# Design review: a minibinder for a Streptomyces tetrapyrrole methylase domain-containing protein

The target is a tetrapyrrole methylase domain-containing protein from an unclassified Streptomyces.

Target sequence: MSLHTPDTTLVRHIRVVAVDAGAQQVTRAALTQLRAAALVLHPLRPALDVGRLTAGPAESLALPGPDGADAQGACARVLEQILYRVGAVGDVAVLLPGGPPWAGPLVRELQELADRWEISLHIEPGVPAAQPAAR

Starting binder sequence: SERQRAVYRSAKQRVFAISYAFRDLPEEVQRRVLEEQQRVAARALRAAFTEEEVRRNVERIVRDYREELRRR

A model of the two together, with the target as the first chain:
């Protein structure tokens, strides 16, 4: 990655980057993760200024509509998209908001699958949405 | 060798991730996806393995994937 060597693509990488609802405050560590990935996946609408956050392509996750799969169904659909993309491109970052009920289960599923499949999983904590302003 | 292990791991991880993403679709779709992933894996493995080793490793990857499906 840092040296553009092909060897950085021999291991599949999933990077989970926690963000607030608007992704307004992103740590330098989070930016490093987003910019290292070959593809950024995000659930945000409207697509916020994701171009500010990544050096490469970004795609919106297809979420169940307002007719609303339950949290487990939404989690499965999001997981499917992440797995398909990381299999295809090798290194994927996922912007993960804290609000949706599928987000917690998704992280747990990713942790389990990545451990068993020896996929590199990085979870980057975000900045609490209001904490710098409220303190 | 370390190079061979890295190439094998990468090929296996790709087969697993892509094939598993279609695990809930009709069996015919799953079969076609897995067949394509076997061809892709064979191509990738040729970077580090002989043709006989490629064949053996693809078979091992498929066997391991089917075992992973049974666990889930």
């Amino acid at each position: 990655m840092s040296l553009h060597t092909p060897d950085t693509t021999l291991v599949r990488h999933i990077r989970v980057v926690a963000v607030d609802a608007g992704a307004q405050q992103v740590t330098r560590a989070a930016l490093t993760q987003l910019r290292a990935a070959a593809l950024v996946l995000h659930p945000l609408r409207p697509a916020l200024d994701v171009g500010r956050l990544t050096a490469g392509p970004a795609e919106s996750l297809a979420l169940p509509g307002p007719d609303g799969a339950d949290a487990q169904g939404a989690c499965a659909r999001v997981l499917e998209q992440i797995l398909y993309r990381v299999g295809a491109v090798g290194d994927v970052a996922v912007l993960l908001p804290g609000g949706p009920p599928w987000a917690g289960p998704l992280v747990r599923e990713l942790q389990e699958l990545a451990d068993r499949w020896e996929i590199s999983l990085h979870i980057e904590p975000g900045v609490p949405a209001a904490q710098p302003a409220a303190r | 060798s370390e190079r061979q292990r890295a190439v094998y791991r990468s090929a296996k991880q790709r087969v697993f991730a892509i094939s598993y993403a279609f695990r809930d679709l009709p069996e015919e779709v799953q079969r076609r996806v897995l067949e394509e992933q076997q061809r892709v894996a064979a191509r990738a493995l040729r970077a580090a393995f002989t043709e006989e080793e490629v064949r053996r490793n693809v078979e091992r990857i498929v066997r391991d994937y089917r075992e992973e499906l049974r666990r889930r």

Nothing here was measured in a lab: the structures are predictions, and each effect is judged from a model's assessment of the interface.

## A21->G and Q30->R

With A21->G and Q30->R, computed binding goes up sharply, and this variant becomes the baseline. In the binder's first helix, A21 rests against target Y84, whereas G21 only grazes target E80 and L83. Binder position 30, in the second helix, has no lasting contact before or after.

Nearby, binder S10 gains a backbone hydrogen bond to target R12, and binder R14 meets target G87, while binder Q13 and Y20 lose contacts with target R12 and L83, respectively. Removing the methyl group may let the helix settle differently, though the two changes are not tested separately.

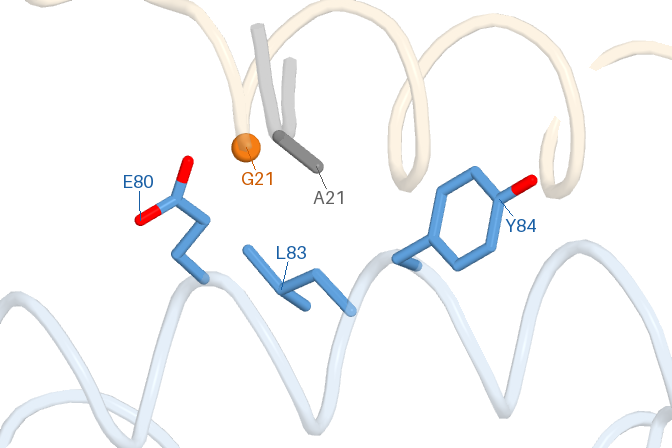
Binder A21->G beside target E80, L83 and Y84, with the old side chain in gray, the new in orange and target residues in blue. Each close-up shows one of several predicted models, with close polar atoms joined by dashes; the text follows the consensus of the predictions, so the two can differ.

## A6->E

A6->E alone makes the design far less likely to bind, by the model. Binder A6, early in the first helix, lightly brushes target T9 and L10, and with glutamate there the model cannot place the binder reliably. A longer, charged side chain may be hard to accommodate beside that leucine. The baseline keeps alanine.

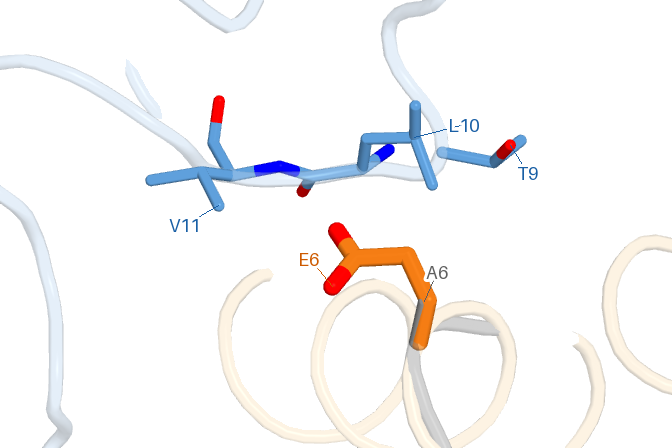
Binder A6->E, overlaid on the baseline pose, near target T9, L10 and V11.

## A17->V, F22->Y and R71->L

Together, A17->V, F22->Y and R71->L leave computed binding about level, and none is carried forward. In the first helix, binder V17 keeps alanine's contact with target L83 and also reaches target V86 and W117. Binder Y22 only skims target E80 and Y84, where phenylalanine lay against Y84. In the third helix, binder L71 removes a positive charge from beside target R116. Gains and losses may cancel, or each may matter little.

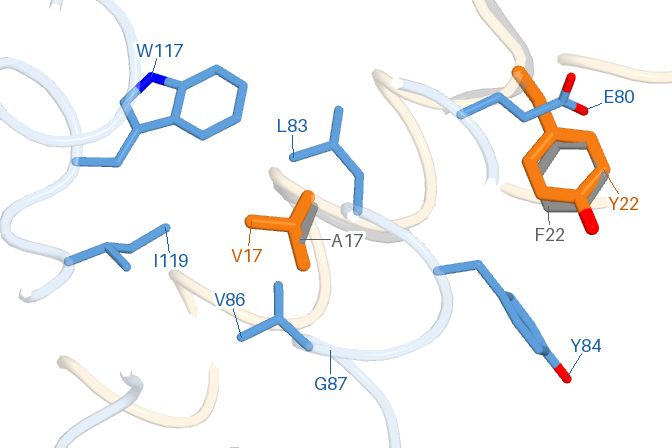
Binder A17->V and F22->Y with target E80, L83, Y84, V86, G87, W117 and I119.

## D24->S

D24->S is expected to help, and it joins the baseline. In the loop after the binder's first helix, D24 has no stable partner, while S24 forms a hydrogen bond with target E80. The likely explanation is that a neutral hydroxyl can donate to a carboxylate that aspartate would repel. Further off, binder Q13 regains its hydrogen bond to the backbone of target R12, although binder Y20 loses touch with target L113.

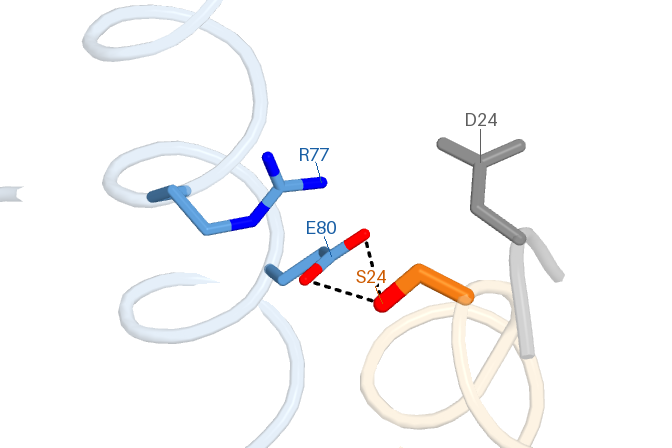
Binder D24->S near target R77 and E80.

## F22->H, A47->S and V54->A

Computed binding falls steeply with F22->H, A47->S and V54->A, so the baseline stands. Binder F22 lies against target Y84, binder A47 in the second helix touches target T8, and binder V54 in the third has no regular target contact. The variant has no dependable pose. More polar contact residues or looser packing within the binder could be responsible, but the causes cannot be separated.

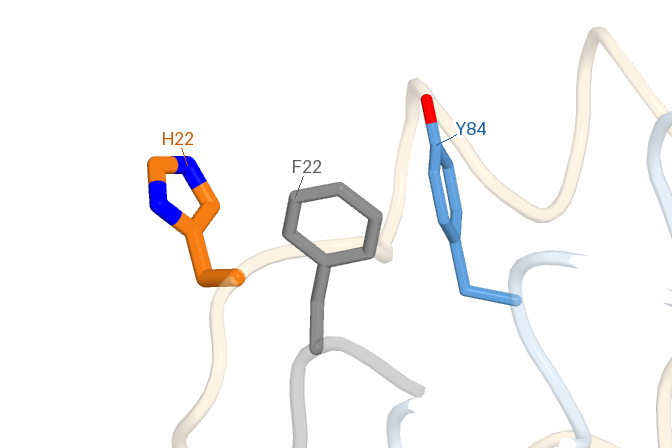
Binder F22->H, superimposed on the baseline pose, beside target Y84.

## V15->I, F22->A and R56->E

The variant with V15->I, F22->A and R56->E is more likely to bind, by the model, and all three changes enter the baseline. Binder A22 still contacts target Y84, so that contact does not require an aromatic ring. Binder positions 15 and 56, in the first and third helices, engage the target in neither form. Binder I18 gains a contact with target A88, perhaps because a smaller neighbor allows a closer fit, but no single change can be credited.

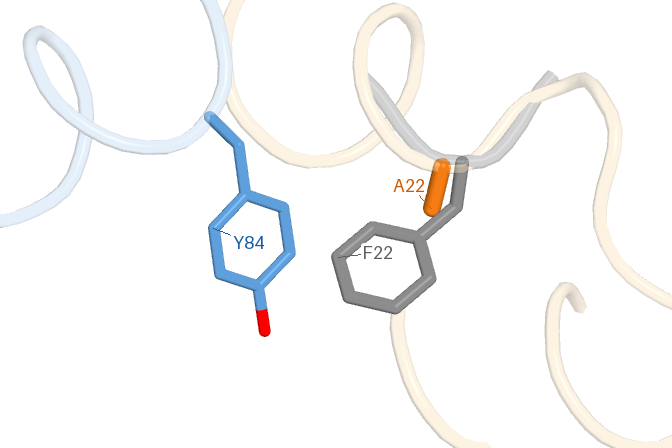
Binder F22->A next to target Y84.

## R14->S and I18->L

R14->S with I18->L is expected to hurt, and neither is kept. In the first helix, binder R14 donates a hydrogen bond to the backbone of target G87, despite lying near the equally positive target R12. Serine makes only glancing contact with both. Binder L18 touches target Y84, G87 and A88 just as isoleucine does, which makes the lost hydrogen bond the more apparent suspect.

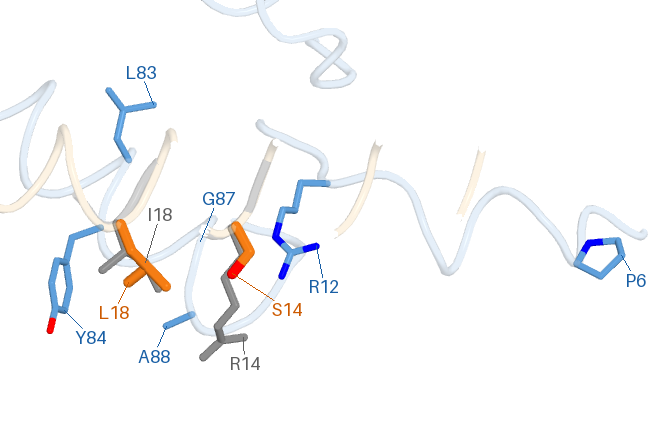
Binder R14->S and I18->L with target P6, R12, L83, Y84, G87 and A88.

## R3->F, Y20->D and R72->H

R3->F, Y20->D and R72->H send computed binding far down, leaving no reliable pose. In the baseline, binder R3 merely brushes target L10, while binder Y20, late in the first helix, covers target L83 and W117. The binder's terminal R72 pairs with target E109 and leans on target L113. Putting aspartate against a hydrophobic patch is plausibly costly, and replacing the terminal arginine may add to that.

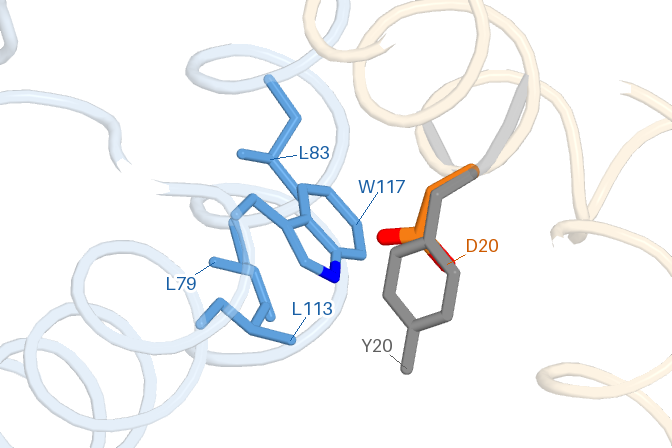
Binder Y20->D, placed on the baseline pose, among target L79, L83, L113 and W117.

## R3->K, R9->Q and Y20->I

By the model, R3->K, R9->Q and Y20->I make binding much less likely. The binder's placement becomes uncertain, so only the old contacts offer clues. Lysine preserves the charge at peripheral binder position 3, but glutamine cannot reproduce the salt bridge from binder R9 to target E118. Isoleucine, though hydrophobic, may not span target L83 and W117 as a tyrosine ring does. The baseline is unchanged.

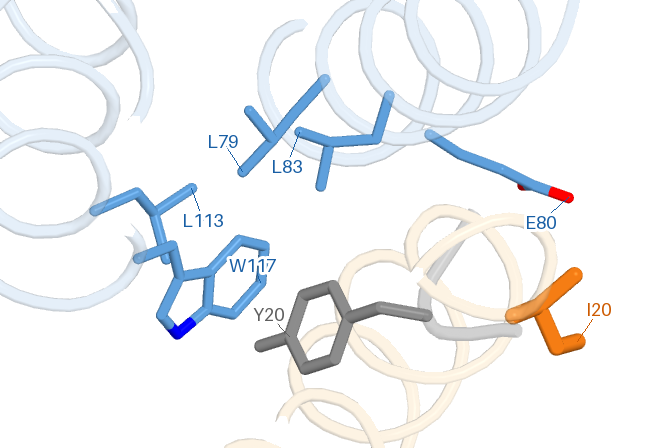
Binder Y20->I with target L79, E80, L83, L113 and W117.

## Q13->Y, A17->L and G21->K

Combining Q13->Y, A17->L and G21->K is expected to hurt badly. Binder Q13 hydrogen-bonds to the backbone of target W117 and E118, while binder A17 and G21 face the target helix around L83. All three changes add bulk to the same face of the first helix, and tyrosine also removes the bonding amide. Crowding is a reasonable inference, though there is no trustworthy pose to confirm it.

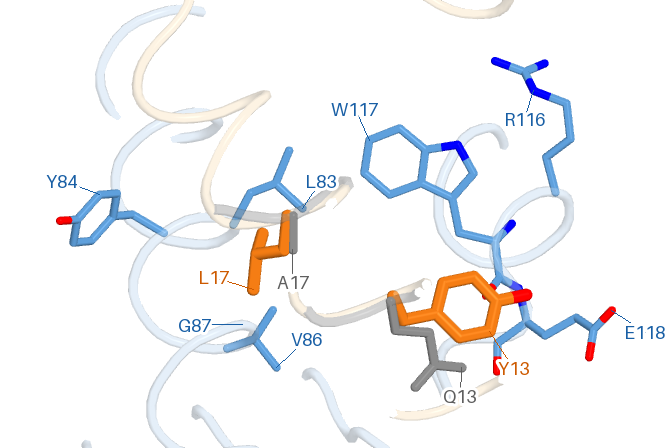
Binder Q13->Y and A17->L, overlaid on the baseline pose, with target L83, Y84, V86, G87, R116, W117 and E118.

## A17->Y

On its own, A17->Y drives computed binding far below the baseline. Where binder A17 touches only target L83, tyrosine also reaches target R12, V86, G87, W117 and I119, and bonds to the W117 backbone. However, binder Q13 loses its own bond to that backbone, and binder R14 loses its bond to target G87. The ring appears to win its contacts by displacing more useful ones.

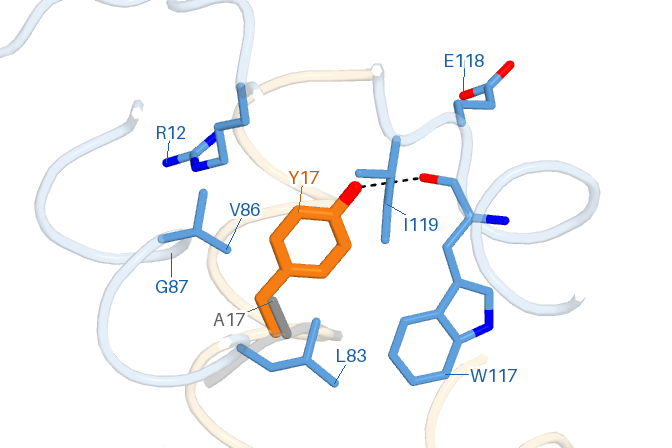
Binder A17->Y amid target R12, L83, V86, G87, W117, E118 and I119.

## R14->Q and Y20->N

With R14->Q and Y20->N, the model finds the design far less likely to bind and settles on no clear placement. Glutamine is shorter than binder R14 and may not reach the backbone of target G87. Asparagine offers little of the nonpolar surface that binder Y20 presents to target L83 and W117. Either loss could contribute, and both changes are dropped.

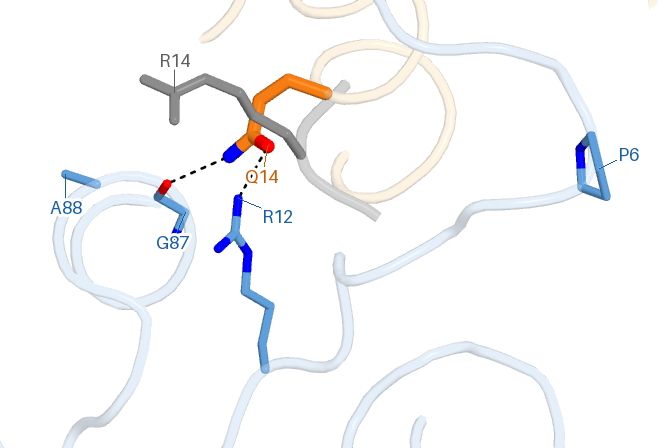
Binder R14->Q near target P6, R12, G87 and A88.

## R3->M, A17->V and R23->N

Computed binding goes down with R3->M, A17->V and R23->N. Binder M3 gives up a faint contact with target L10, and binder V17 again reaches target L83, V86 and W117. In the binder's loop, R23 forms a salt bridge with target E80, which asparagine scarcely reaches. Binder I18 also leaves target A88. Since valine appeared earlier in a neutral variant, the missing salt bridge is the likelier cause, though it is not isolated.

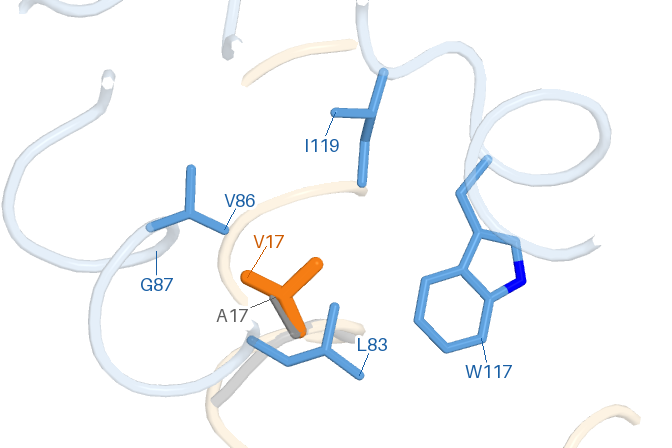
Binder A17->V with target L83, V86, G87, W117 and I119.

## R14->A, R23->K and R72->L

R14->A, R23->K and R72->L are expected to hurt greatly. The binder shifts on the target, and each arginine's polar interaction disappears: the hydrogen bond to target G87, the salt bridge to target E80 and the salt bridge to target E109. Binder K23 keeps its charge yet finds no consistent partner. That could reflect either lysine's different geometry or the overall shift.

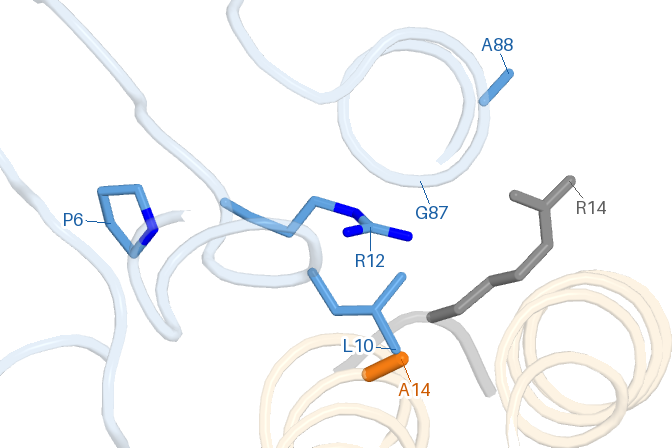
Binder R14->A beside target P6, L10, R12, G87 and A88.

## G21->R

G21->R alone produces a large drop in computed binding. Binder G21 sits just within reach of target E80, L83 and Y84. Arginine might in principle pair with that glutamate, but the model yields no convincing complex. The helices probably pass too close here to admit a long side chain, which also fits the earlier lysine variant. Glycine stays.

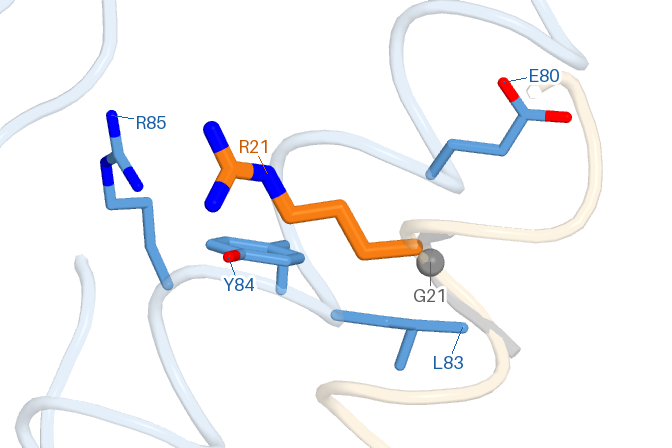
Binder G21->R, superimposed on the baseline pose, with target E80, L83, Y84 and R85.

## A6->Q and Y20->V

A6->Q and Y20->V leave the design much less likely to bind, by the model. Binder Q6 loses alanine's light touch on target L10. Binder V20 no longer covers target L83 and W117, and only grazes target E80. The binder moves, and its R72 separates from target E109. Valine seems too short to replace the ring, although position 6 has also proved sensitive and may share the blame.

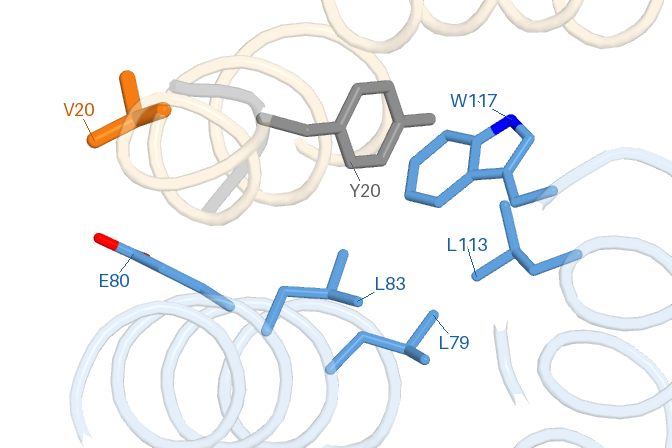
Binder Y20->V among target L79, E80, L83, L113 and W117.

## G21->A, S24->D and L25->R

Computed binding goes down heavily with G21->A, S24->D and L25->R. The first two restore starting residues: binder A21 presses on target E80 and Y84, and binder D24 loses serine's hydrogen bond to target E80. In the loop, binder R25 gains a salt bridge to that glutamate, but binder R23 loses its own. The new pairing thus appears to be only an exchange, and the result is consistent with the earlier gains involving G21 and S24.

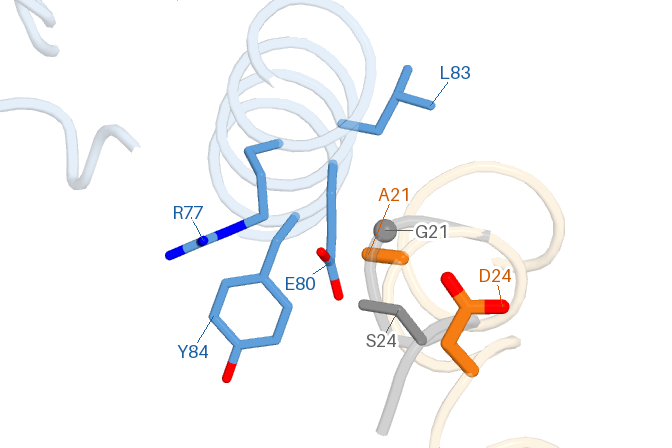
Binder G21->A and S24->D near target R77, E80, L83 and Y84.

## R14->E

The single change R14->E is expected to hurt. Binder E14 replaces a close approach of like charges with a salt bridge to target R12, and it still touches target G87. It cannot, however, donate arginine's hydrogen bond to the G87 backbone. That bond seems to be worth more than the improved charge pairing, and the baseline keeps arginine.

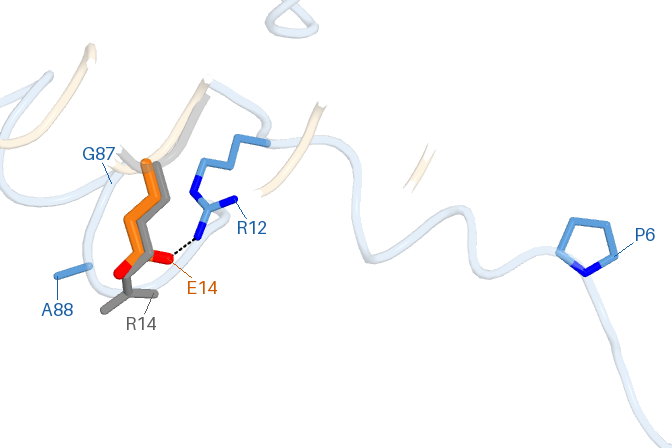
Binder R14->E with target P6, R12, G87 and A88.

## R9->M, R14->W and E68->V

After R9->M, R14->W and E68->V, binding is far less likely, by the model, and no firm pose emerges. In the baseline, binder R9 pairs with target E118, and binder R14 bonds to target G87. From the third helix, binder E68 pairs with target R116 and hydrogen-bonds to target W117. The hydrophobic replacements probably remove several polar anchors at once, with unknown individual costs.

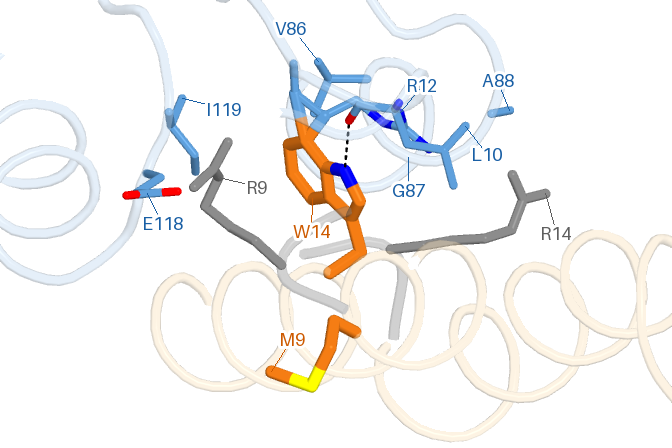
Binder R14->W and R9->M with target L10, R12, V86, G87, A88, E118 and I119.

## The final design

The best design overall carries V15->I, A21->G, F22->A, D24->S, Q30->R and R56->E. Its computed binding is far above that of the start, and its interface is predicted with confidence.

Final binder sequence: SERQRAVYRSAKQRIFAISYGARSLPEEVRRRVLEEQQRVAARALRAAFTEEEVRENVERIVRDYREELRRR

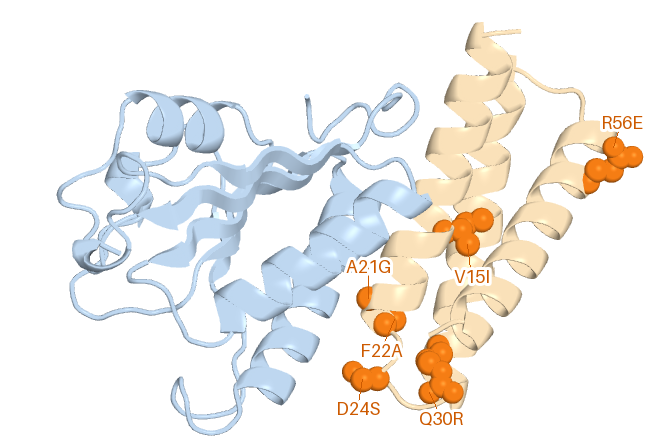
The whole final complex, with the target in pale blue, the binder in pale orange and side chains that differ from the start as orange spheres.

## What this target wants from a binder

The predictions favor a first helix that lies close against the target surface from L83 to A88. On the binder, that means glycine at 21, a small residue at 17 (alanine, perhaps valine) and nonpolar contacts from I18 and A22. Binder F16 and Y20 supply aromatic surface against target W117, with Y20 also covering target L83. Every variant replacing Y20 fares far worse, though always alongside other changes, and F16 is untested.

Around this core, the model prefers specific polar partners. Binder S10, Q13 and R14 hydrogen-bond to the target backbone, and binder R23 and S24 offer target E80 a positive charge and a hydroxyl. Binder R9, E68 and R72 form salt bridges with target E118, R116 and E109, respectively, though their separate worth is unresolved.

The predictions argue against bulk at binder positions 17 and 21, acidic residues at 6 and 24, and giving up the ring at 20 or the arginine at 14. An added contact or salt bridge is not expected to help when it costs the existing hydrogen bonds to the target backbone.